The binder covers a mostly helical surface on a bacterial transcriptional regulator of the PadR-like family. A long helix near the target's C-terminus supplies much of it, with hydrophobic side chains set among charged ones, and nearer the N-terminus a second patch includes a short loop. The binder, 68 residues long, lays two helices across this surface.

Target sequence: MRGRRGRGCGGQFLFSGEMLIPSILIILKKKSIHGYSLIEDLESIGIDTSLLHPSIVYRTLRMMEMHGLVASDWNTEGTGPARRIYTITDTGKGFLREWCLKAKRDIEMMEKLIKEAEGGE

Starting binder sequence: NQKSKQIIEKLDEIQGHFEVVLAVARHDAKNNPSKESIEKAKRLERLYKKFLVFKPDIIAFLRKQEQQ

Modelled complex:
């Protein structure tokens, strides 16, 4: 798959590592998650995960924990084996807030560019 | 000009930001339906579709500005 993408027309790099981190934080702002369910959680909010390998997800969660964006703990509820639960931290909320401000500015710029392309001025 | 060059270089990142924002807006409209959430998702969806149609023209326009 990698290296076989077309040269550009219509090709979108939807989930580089840069988009995965804020997408995970958006989910975690709403609920705690198990790492094993994250791909399903991303799909449930309409995000295309077709190029996302599970190993990248686990590495990203670990990197986010090392940087203090998320915390993890063991959930031992019930009689089954303990499962790791991830939650967003205050640092992670701040990161997401700054990302949302940047995304808002980018969308406003996109509106402007479309108007200029439509009007030819 | 220099702003036009910078925008071209970041256009894929800008599109990626939009795609995440659109996905979240659609999810919000589905799970917390209101006049506001539904209209926001529809407005963002229309804007995104226009962007996809005009993306080649936007790139051509910005390249002209870069070379002046």
């Amino acid at each position: 798959m990698r290296g076989r993408r077309g040269r550009g027309c219509g090709g979108q790099f939807l989930f580089s590592g840069e988009m995965l981190i804020p997408s995970i934080l958006i989910i975690l702002k709403k609920k705690s998650i198990h790492g094993y369910s994250l791909i399903e959680d991303l799909e449930s909010i309409g995000i295309d995960t077709s190029l996302l390998h599970p190993s990248i997800v686990y590495r990203t969660l670990r990197m986010m924990e090392m940087h203090g964006l998320v915390a993890s703990d063991w959930n031992t509820e019930g009689t089954g084996p303990a499962r790791r639960i991830y939650t967003i931290t205050d640092t992670g909320k701040g990161f997401l807030r700054e990302w949302c401000l940047k995304a808002k500015r980018d969308i406003e710029m996109m509106e402007k560019l479309i108007k200029e392309a439509e009007g030819g001025e | 000009n220099q702003k036009s060059k910078q925008i071209i270089e970041k256009l894929d990142e800008i599109q990626g930001h939009f795609e995440v924002v659109l996905a979240v807006a659609r999810h919000d409209a589905k799970n917390n339906p209101s006049k506001e959430s539904i209209e926001k998702a529809k407005r963002l969806e229309r804007l995104y579709k226009k962007f996809l149609v005009f993306k080649p023209d936007i790139i051509a326009f910005l390249r002209k500005q870069e070379q002046q």

Nothing here is measured: the structures are computed, and each gain or loss in binding is a model's assessment of the predicted interface. Each variant is made from, and compared with, the working design, meaning the best so far. Mutated positions always belong to the binder, and the residues they touch belong to the target.

## Isoleucine at 23

Binder A23, in the first helix, only grazes target I45. What follows from A to I at position 23?

The variant comes out behind in the prediction. Isoleucine reaches target F13, I45, G46 and I47, while binder E19 gains F13 and binder I7 loses M109. More contact is not necessarily a better fit: a branched side chain against this loop may shift the whole helix.

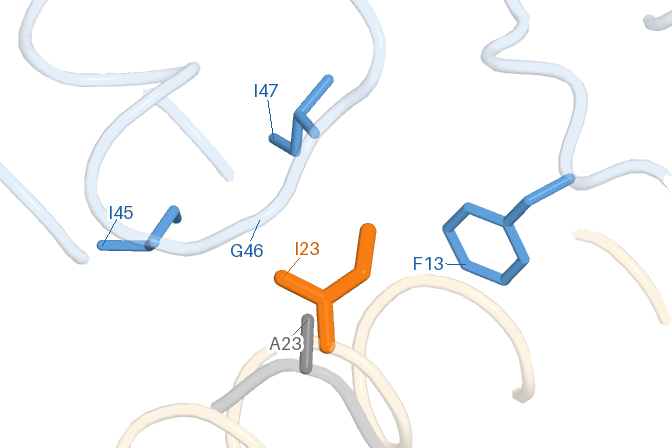
A to I at position 23 beside target F13, I45, G46 and I47, with the old side chain gray, the new one orange and target residues blue. The close-ups each come from a single predicted structure, whose polar contacts are dashed; the text counts only contacts that most of the models share.

## Tyrosine at 54

In the second helix, binder F54 rests against target A117 and E118. How does F to Y at position 54 fare?

It is predicted to bind more tightly, and Y54 enters the working design. The ring keeps both neighbors and adds target I114. Tyrosine plausibly suits this border between hydrophobic and acidic surface, offering a ring for packing and a hydroxyl comfortable in water.

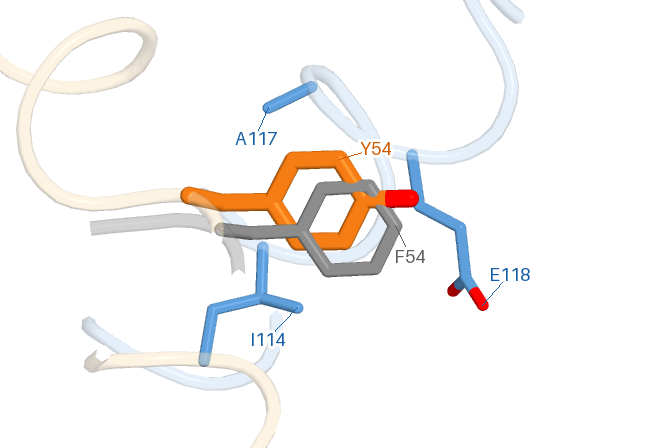
F to Y at position 54, with target I114, A117 and E118.

## Phenylalanine at 47

Binder L47, also in the second helix, lies against target E111 and I114. What does L to F at position 47 do?

The prediction puts this variant far behind. Phenylalanine retains those contacts and extends to target I107 and M110. The rigid ring may be too bulky for a space that leucine already fills.

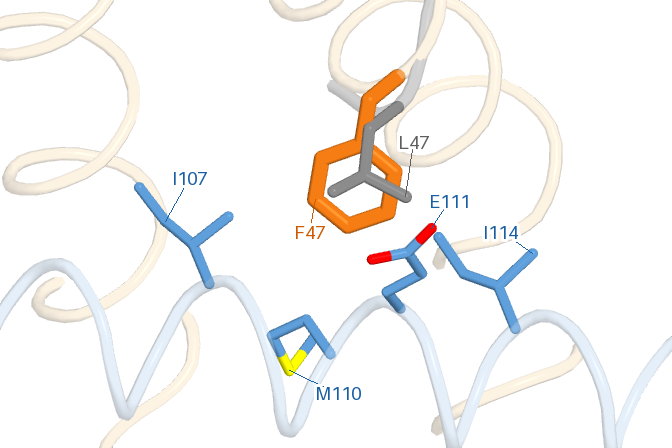
L to F at position 47, with target I107, M110, E111 and I114.

## Positions 23 and 54

Binder A23 now sits against target G46, and Y54 against I114, A117 and E118. What if A to S at position 23 accompanies Y to F at position 54?

Predicted binding weakens. Serine hydrogen-bonds to the backbone of G46, while phenylalanine gives up I114. Undoing the earlier gain at 54 could account for the result, so serine's own effect is unclear.

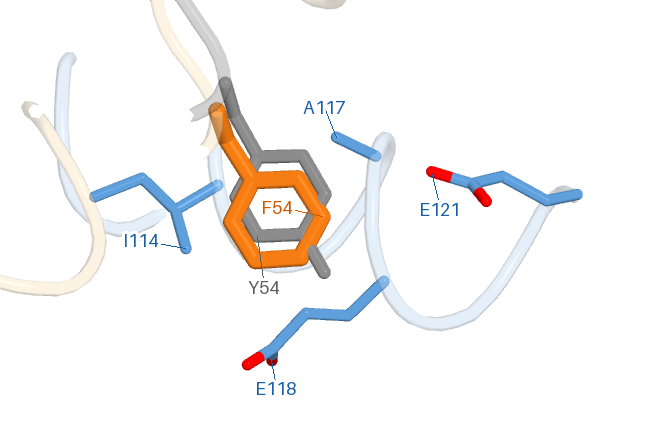
Y to F at position 54, with target I114, A117, E118 and E121.

## Leucine at 58

Binder I58, in the second helix, only brushes target L113 in the current model. How much does I to L at position 58 matter?

The variant is predicted to bind much more weakly, so Y54 remains the only mutation kept. Leucine does settle against L113, and the contacts do not explain the loss. Isoleucine's branching may matter for how the binder's own helices fit together.

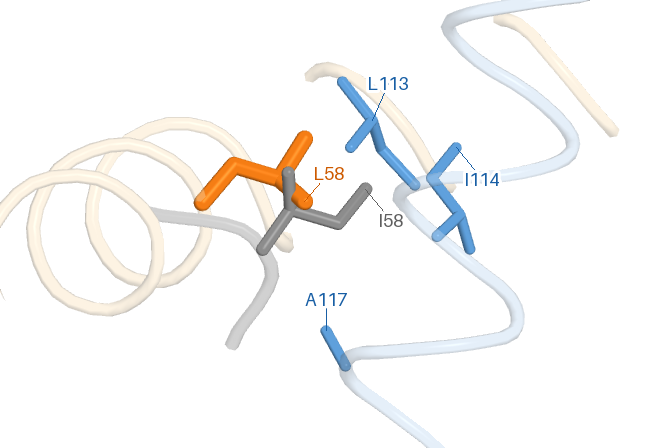
I to L at position 58, with target L113, I114 and A117.

## Arginine at 10

Binder K10, in the first helix, has no lasting contact with the target in the working design. Does K to R at position 10 make a difference?

This one comes out ahead in the prediction, and R10 is carried forward. Arginine forms a salt bridge with target D106, though it also approaches the positive K102, and binder R43 loses its bridge to E111. Arginine's longer reach and broad charged tip probably engage the aspartate more readily than lysine can.

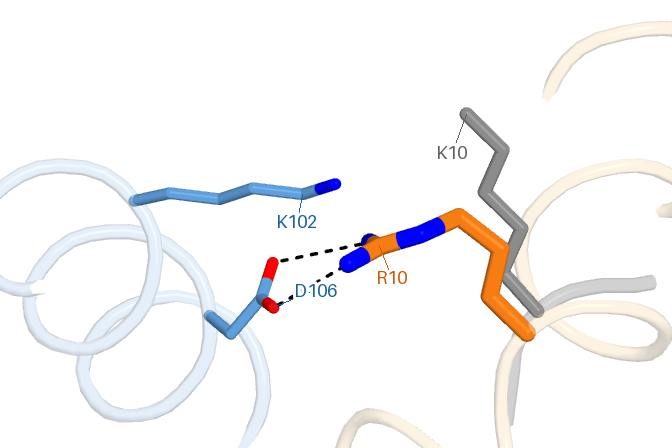
K to R at position 10, with target K102 and D106.

## Alanine at 16

Binder G16 lies in the first helix, just within reach of target M19. What comes of G to A at position 16?

Predicted binding is essentially unchanged, and glycine stays. The new methyl group meets M19, while binder L11 loses target M110. Alanine generally favors helices, but any benefit here seems small or offset.

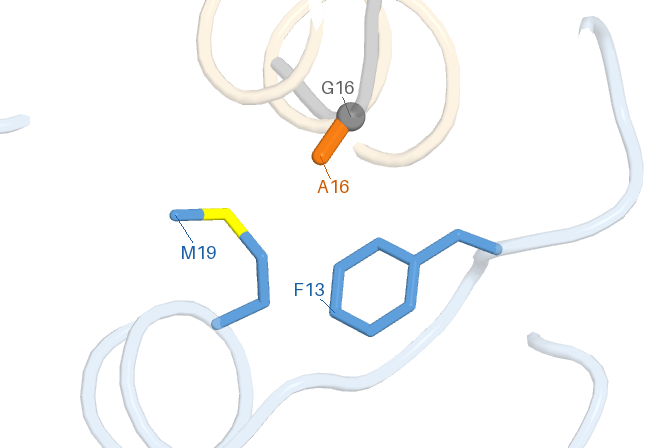
G to A at position 16, with target F13 and M19.

## Positions 10 and 61

Binder R10 pairs with target D106, and F61, in the second helix, leans on L113. How do R to Y at position 10 and F to W at position 61 fare together?

They fall behind in the prediction. Tyrosine loses the salt bridge and merely skims target M109 and L113, while tryptophan trades L113 for E116. Binder I7 and L11 also lose their contacts. The missing charge pair is a plausible cause, but either mutation could be responsible.

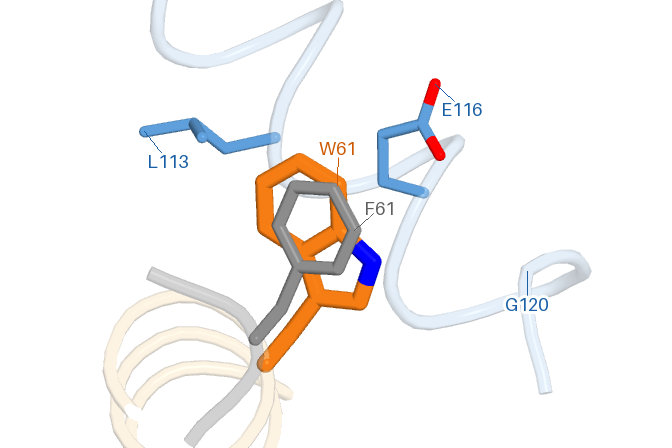
F to W at position 61, with target L113, E116 and G120.

## Valine at 14

Binder I14, in the first helix, touches target D106 and M110. What is the effect of I to V at position 14?

The prediction hardly moves, and isoleucine is retained. Valine holds both contacts and adds target M109, while binder F61 and L62 lose L113. A slightly smaller branched side chain appears to be enough here.

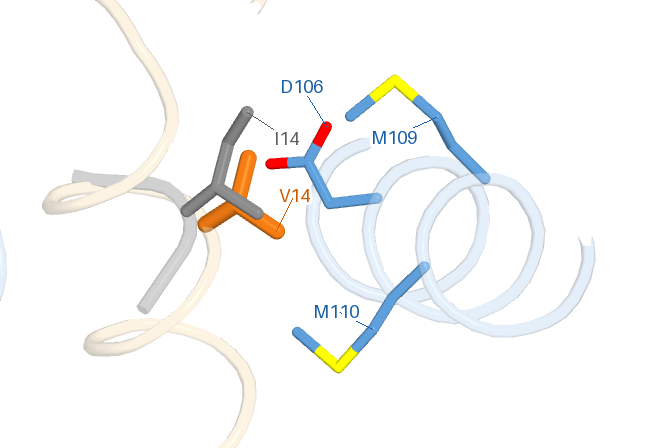
I to V at position 14, with target D106, M109 and M110.

## Positions 7 and 17

Along the first helix, binder I7 touches target M109, while H17 nestles among M19, W99, K102 and A103 and hydrogen-bonds to W99 and D106. What happens with I to W at position 7 and H to Y at position 17?

Predicted binding drops sharply. Tryptophan adds target M110, but tyrosine makes neither hydrogen bond, and binder E13 loses its salt bridge to K102. Leaving D106 without this polar partner may be costly, although crowding by either ring could also contribute.

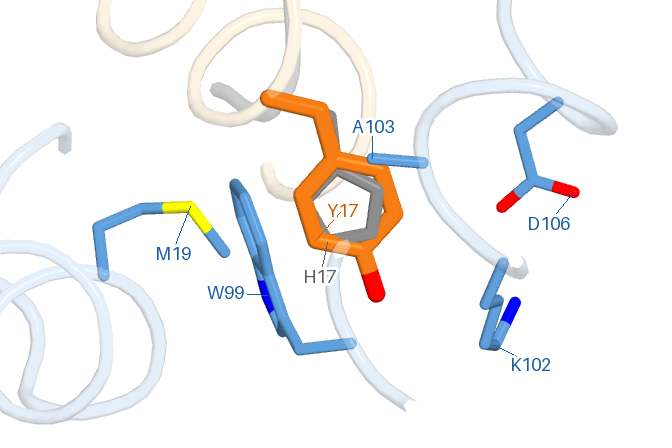
H to Y at position 17, with target M19, W99, K102, A103 and D106.

## Positions 58 and 61

Binder I58 now lies against target L113 and I114, with F61 also on L113. Where do I to D at position 58 and F to Y at position 61 leave the design?

They leave it behind in the prediction. Aspartate only grazes target M110, and tyrosine finds no stable contact. A charge is probably a poor cover for this hydrophobic patch, though the two mutations cannot be judged separately.

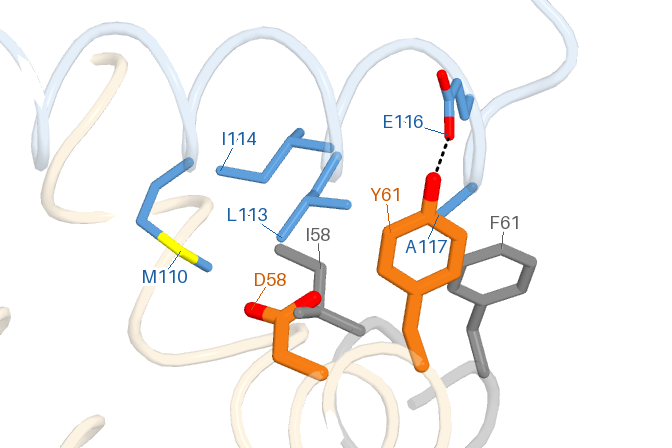
I to D at position 58 and F to Y at position 61, with target M110, L113, I114, E116 and A117.

## Tyrosine at 27

Late in the first helix, binder H27 touches target I45 and hydrogen-bonds to the backbone of S44. What about H to Y at position 27?

The variant is about level in the prediction and is not kept. Tyrosine lies against target K30, S44 and I45 without the hydrogen bond, and binder D28 gains a salt bridge to K30. These changes may roughly cancel.

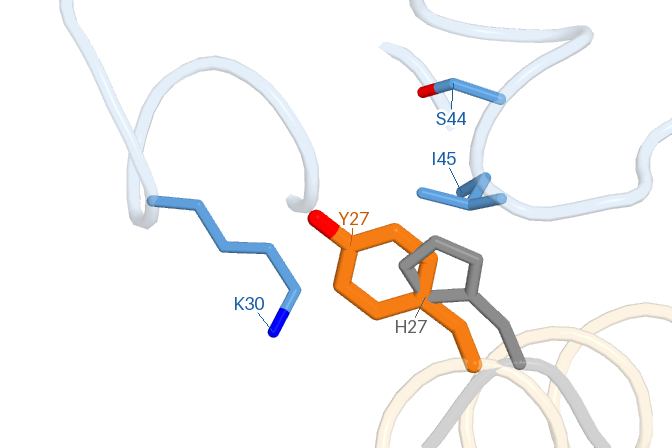
H to Y at position 27, with target K30, S44 and I45.

## Positions 17 and 61

Binder H17 still hydrogen-bonds to target W99 and D106, and F61 rests on L113. How does the design respond to H to K at position 17 with F to M at position 61?

It is predicted to bind more tightly, so K17 and M61 join R10 and Y54. Lysine runs along target M19, W99 and A103 and forms a salt bridge with D106, despite the nearby K102, which loses its bridge to binder E13. Methionine spans L113 and E116. Both a second charge pair at D106 and a more pliable side chain on L113 could help, and neither can claim the gain alone.

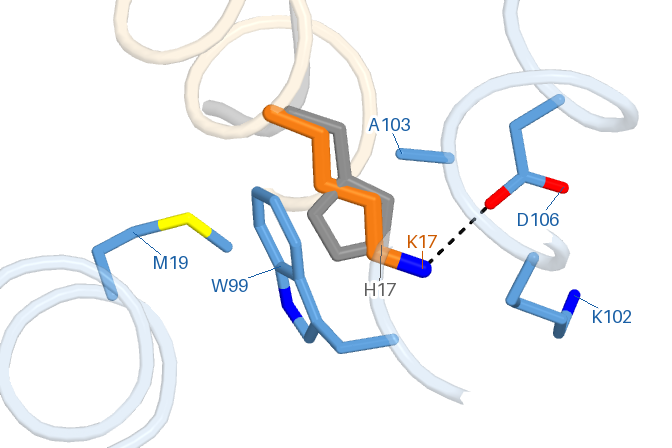
H to K at position 17, with target M19, W99, K102, A103 and D106.

## Positions 7 and 17 again

Binder I7 touches target M109, and K17 bridges to D106 beside M19, W99 and A103. What results from I to K at position 7 and K to R at position 17?

The prediction is for weaker binding. Lysine still touches M109 and arginine keeps the bridge, but binder L11 and I14 lose target M110, which F18 picks up. The helix may sit less well, because of either the charge at 7 or the wider tip at 17.

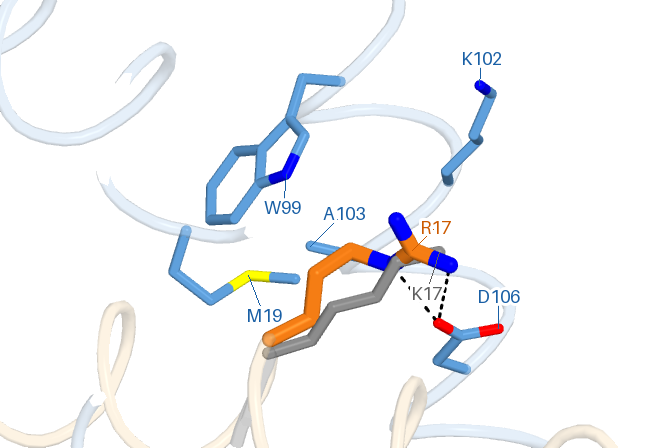
K to R at position 17, with the old binder laid onto the new pose, beside target M19, W99, K102, A103 and D106.

## Arginine at 23

Binder A23 sits against G46 in the target's loop. How does A to R at position 23 compare?

Arginine comes out behind in the prediction, although it keeps that contact and hydrogen-bonds to the G46 backbone. The contacts offer no clear cause. Taken with the isoleucine and serine variants, the result suggests that this spot suits a small, nonpolar side chain.

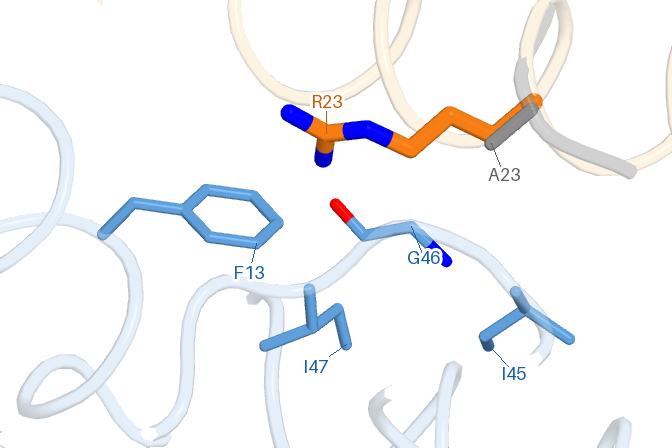
A to R at position 23, with target F13, I45, G46 and I47.

## Positions 10 and 17

Binder R10 and K17 both form salt bridges with target D106. What follows from R to K at position 10 and K to H at position 17?

The variant is predicted to bind more weakly. Lysine makes no lasting contact, and histidine recovers its hydrogen bonds to W99 and D106. Losing both bridges is the likely cost, but since position 10 mattered by itself, this does not establish the value of K17.

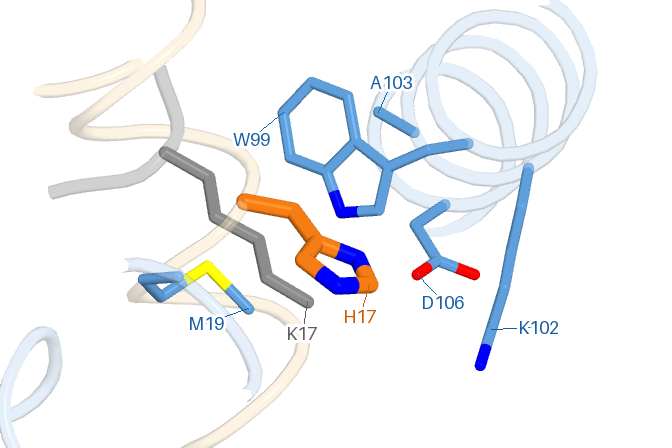
K to H at position 17, with target M19, W99, K102, A103 and D106.

## Glutamate at 20

Binder V20, in the first helix, is tucked against target M19 and W99. What does V to E at position 20 bring?

It brings a large fall in predicted binding. Glutamate touches target M19 and I47 and hydrogen-bonds to S23, but leaves W99, and binder A23 loses G46. That hydrogen bond probably cannot repay the cost of placing a charge among hydrophobic residues.

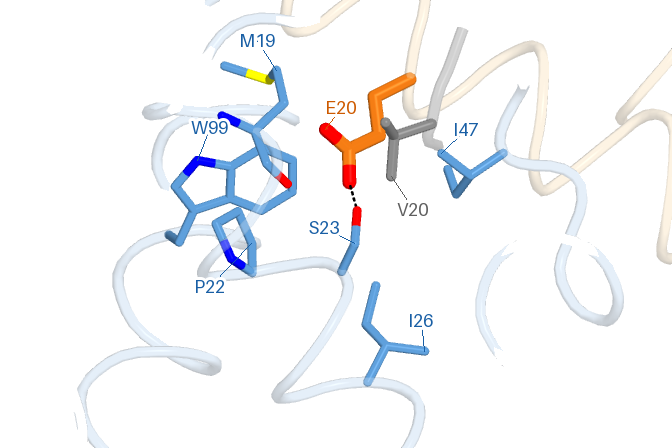
V to E at position 20, with target M19, P22, S23, I26, I47 and W99.

## Alanine at 67

Binder Q67, at the tail of the second helix, has no regular contact with the target. Does Q to A at position 67 register?

The prediction stays much the same, and glutamine remains. Alanine makes no stable contact either, so the position presumably lies outside the interface.

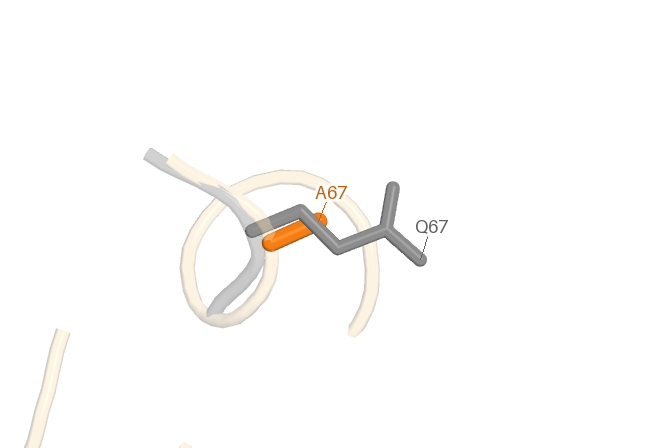
Q to A at position 67, with the old binder laid onto the new pose and no target residue near enough to draw.

## Asparagine at 27

Binder H27 currently touches only target I45. What is the outcome of H to N at position 27?

The two designs are roughly tied in the prediction, so histidine stays. Asparagine keeps I45 and hydrogen-bonds to the backbone of target S44. With tyrosine also neutral, this edge of the interface appears tolerant.

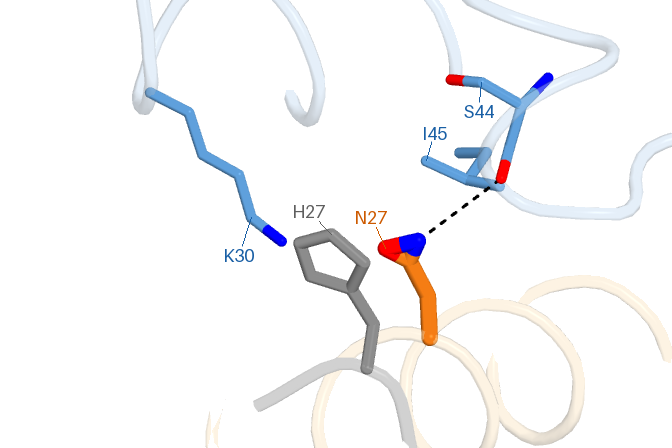
H to N at position 27, with target K30, S44 and I45.

## What this target wants

The best design overall carries K to R at position 10, H to K at position 17, F to Y at position 54 and F to M at position 61. It comes out far ahead of the start in the prediction, with a confidently modelled interface.

Final binder sequence: NQKSKQIIERLDEIQGKFEVVLAVARHDAKNNPSKESIEKAKRLERLYKKFLVYKPDIIAMLRKQEQQ

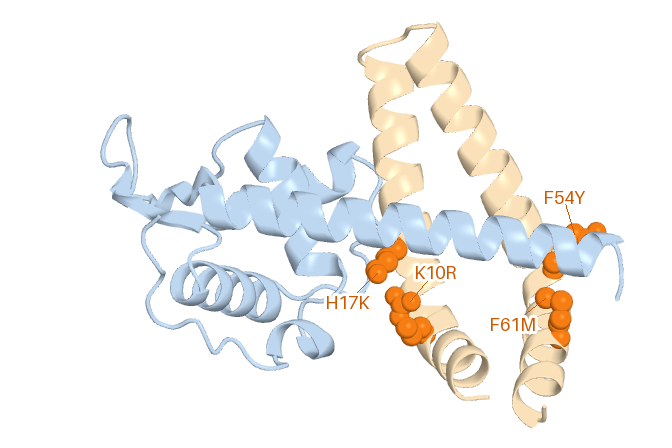
The final complex, with the target pale blue, the binder pale orange and side chains that differ from the start as orange spheres.

The predictions favor positive charge around target D106: arginine at binder position 10 and, less certainly, lysine at 17. Nearby, they favor a compact hydrophobic side chain at 20 against target M19 and W99, isoleucine or valine at 14 against M110, and alanine at 23 beside the loop. Binder F18 and V21 cover target I107 in the model, but were never varied.

On the second helix, the predictions favor leucine at 47 and isoleucine at 58 over the target's hydrophobic L113 and I114 patch, and tyrosine at 54 where it meets E118. Methionine at 61 fits, though it was never tried alone. Positions 16, 27 and 67 tolerate the substitutions tried.

The predictions argue against a negative charge at 20 and probably at 58, added bulk at 23 or 47, even leucine at 58, and large rings at 7 and 17 together. Extra contacts alone are a poor guide to what they favor on this surface.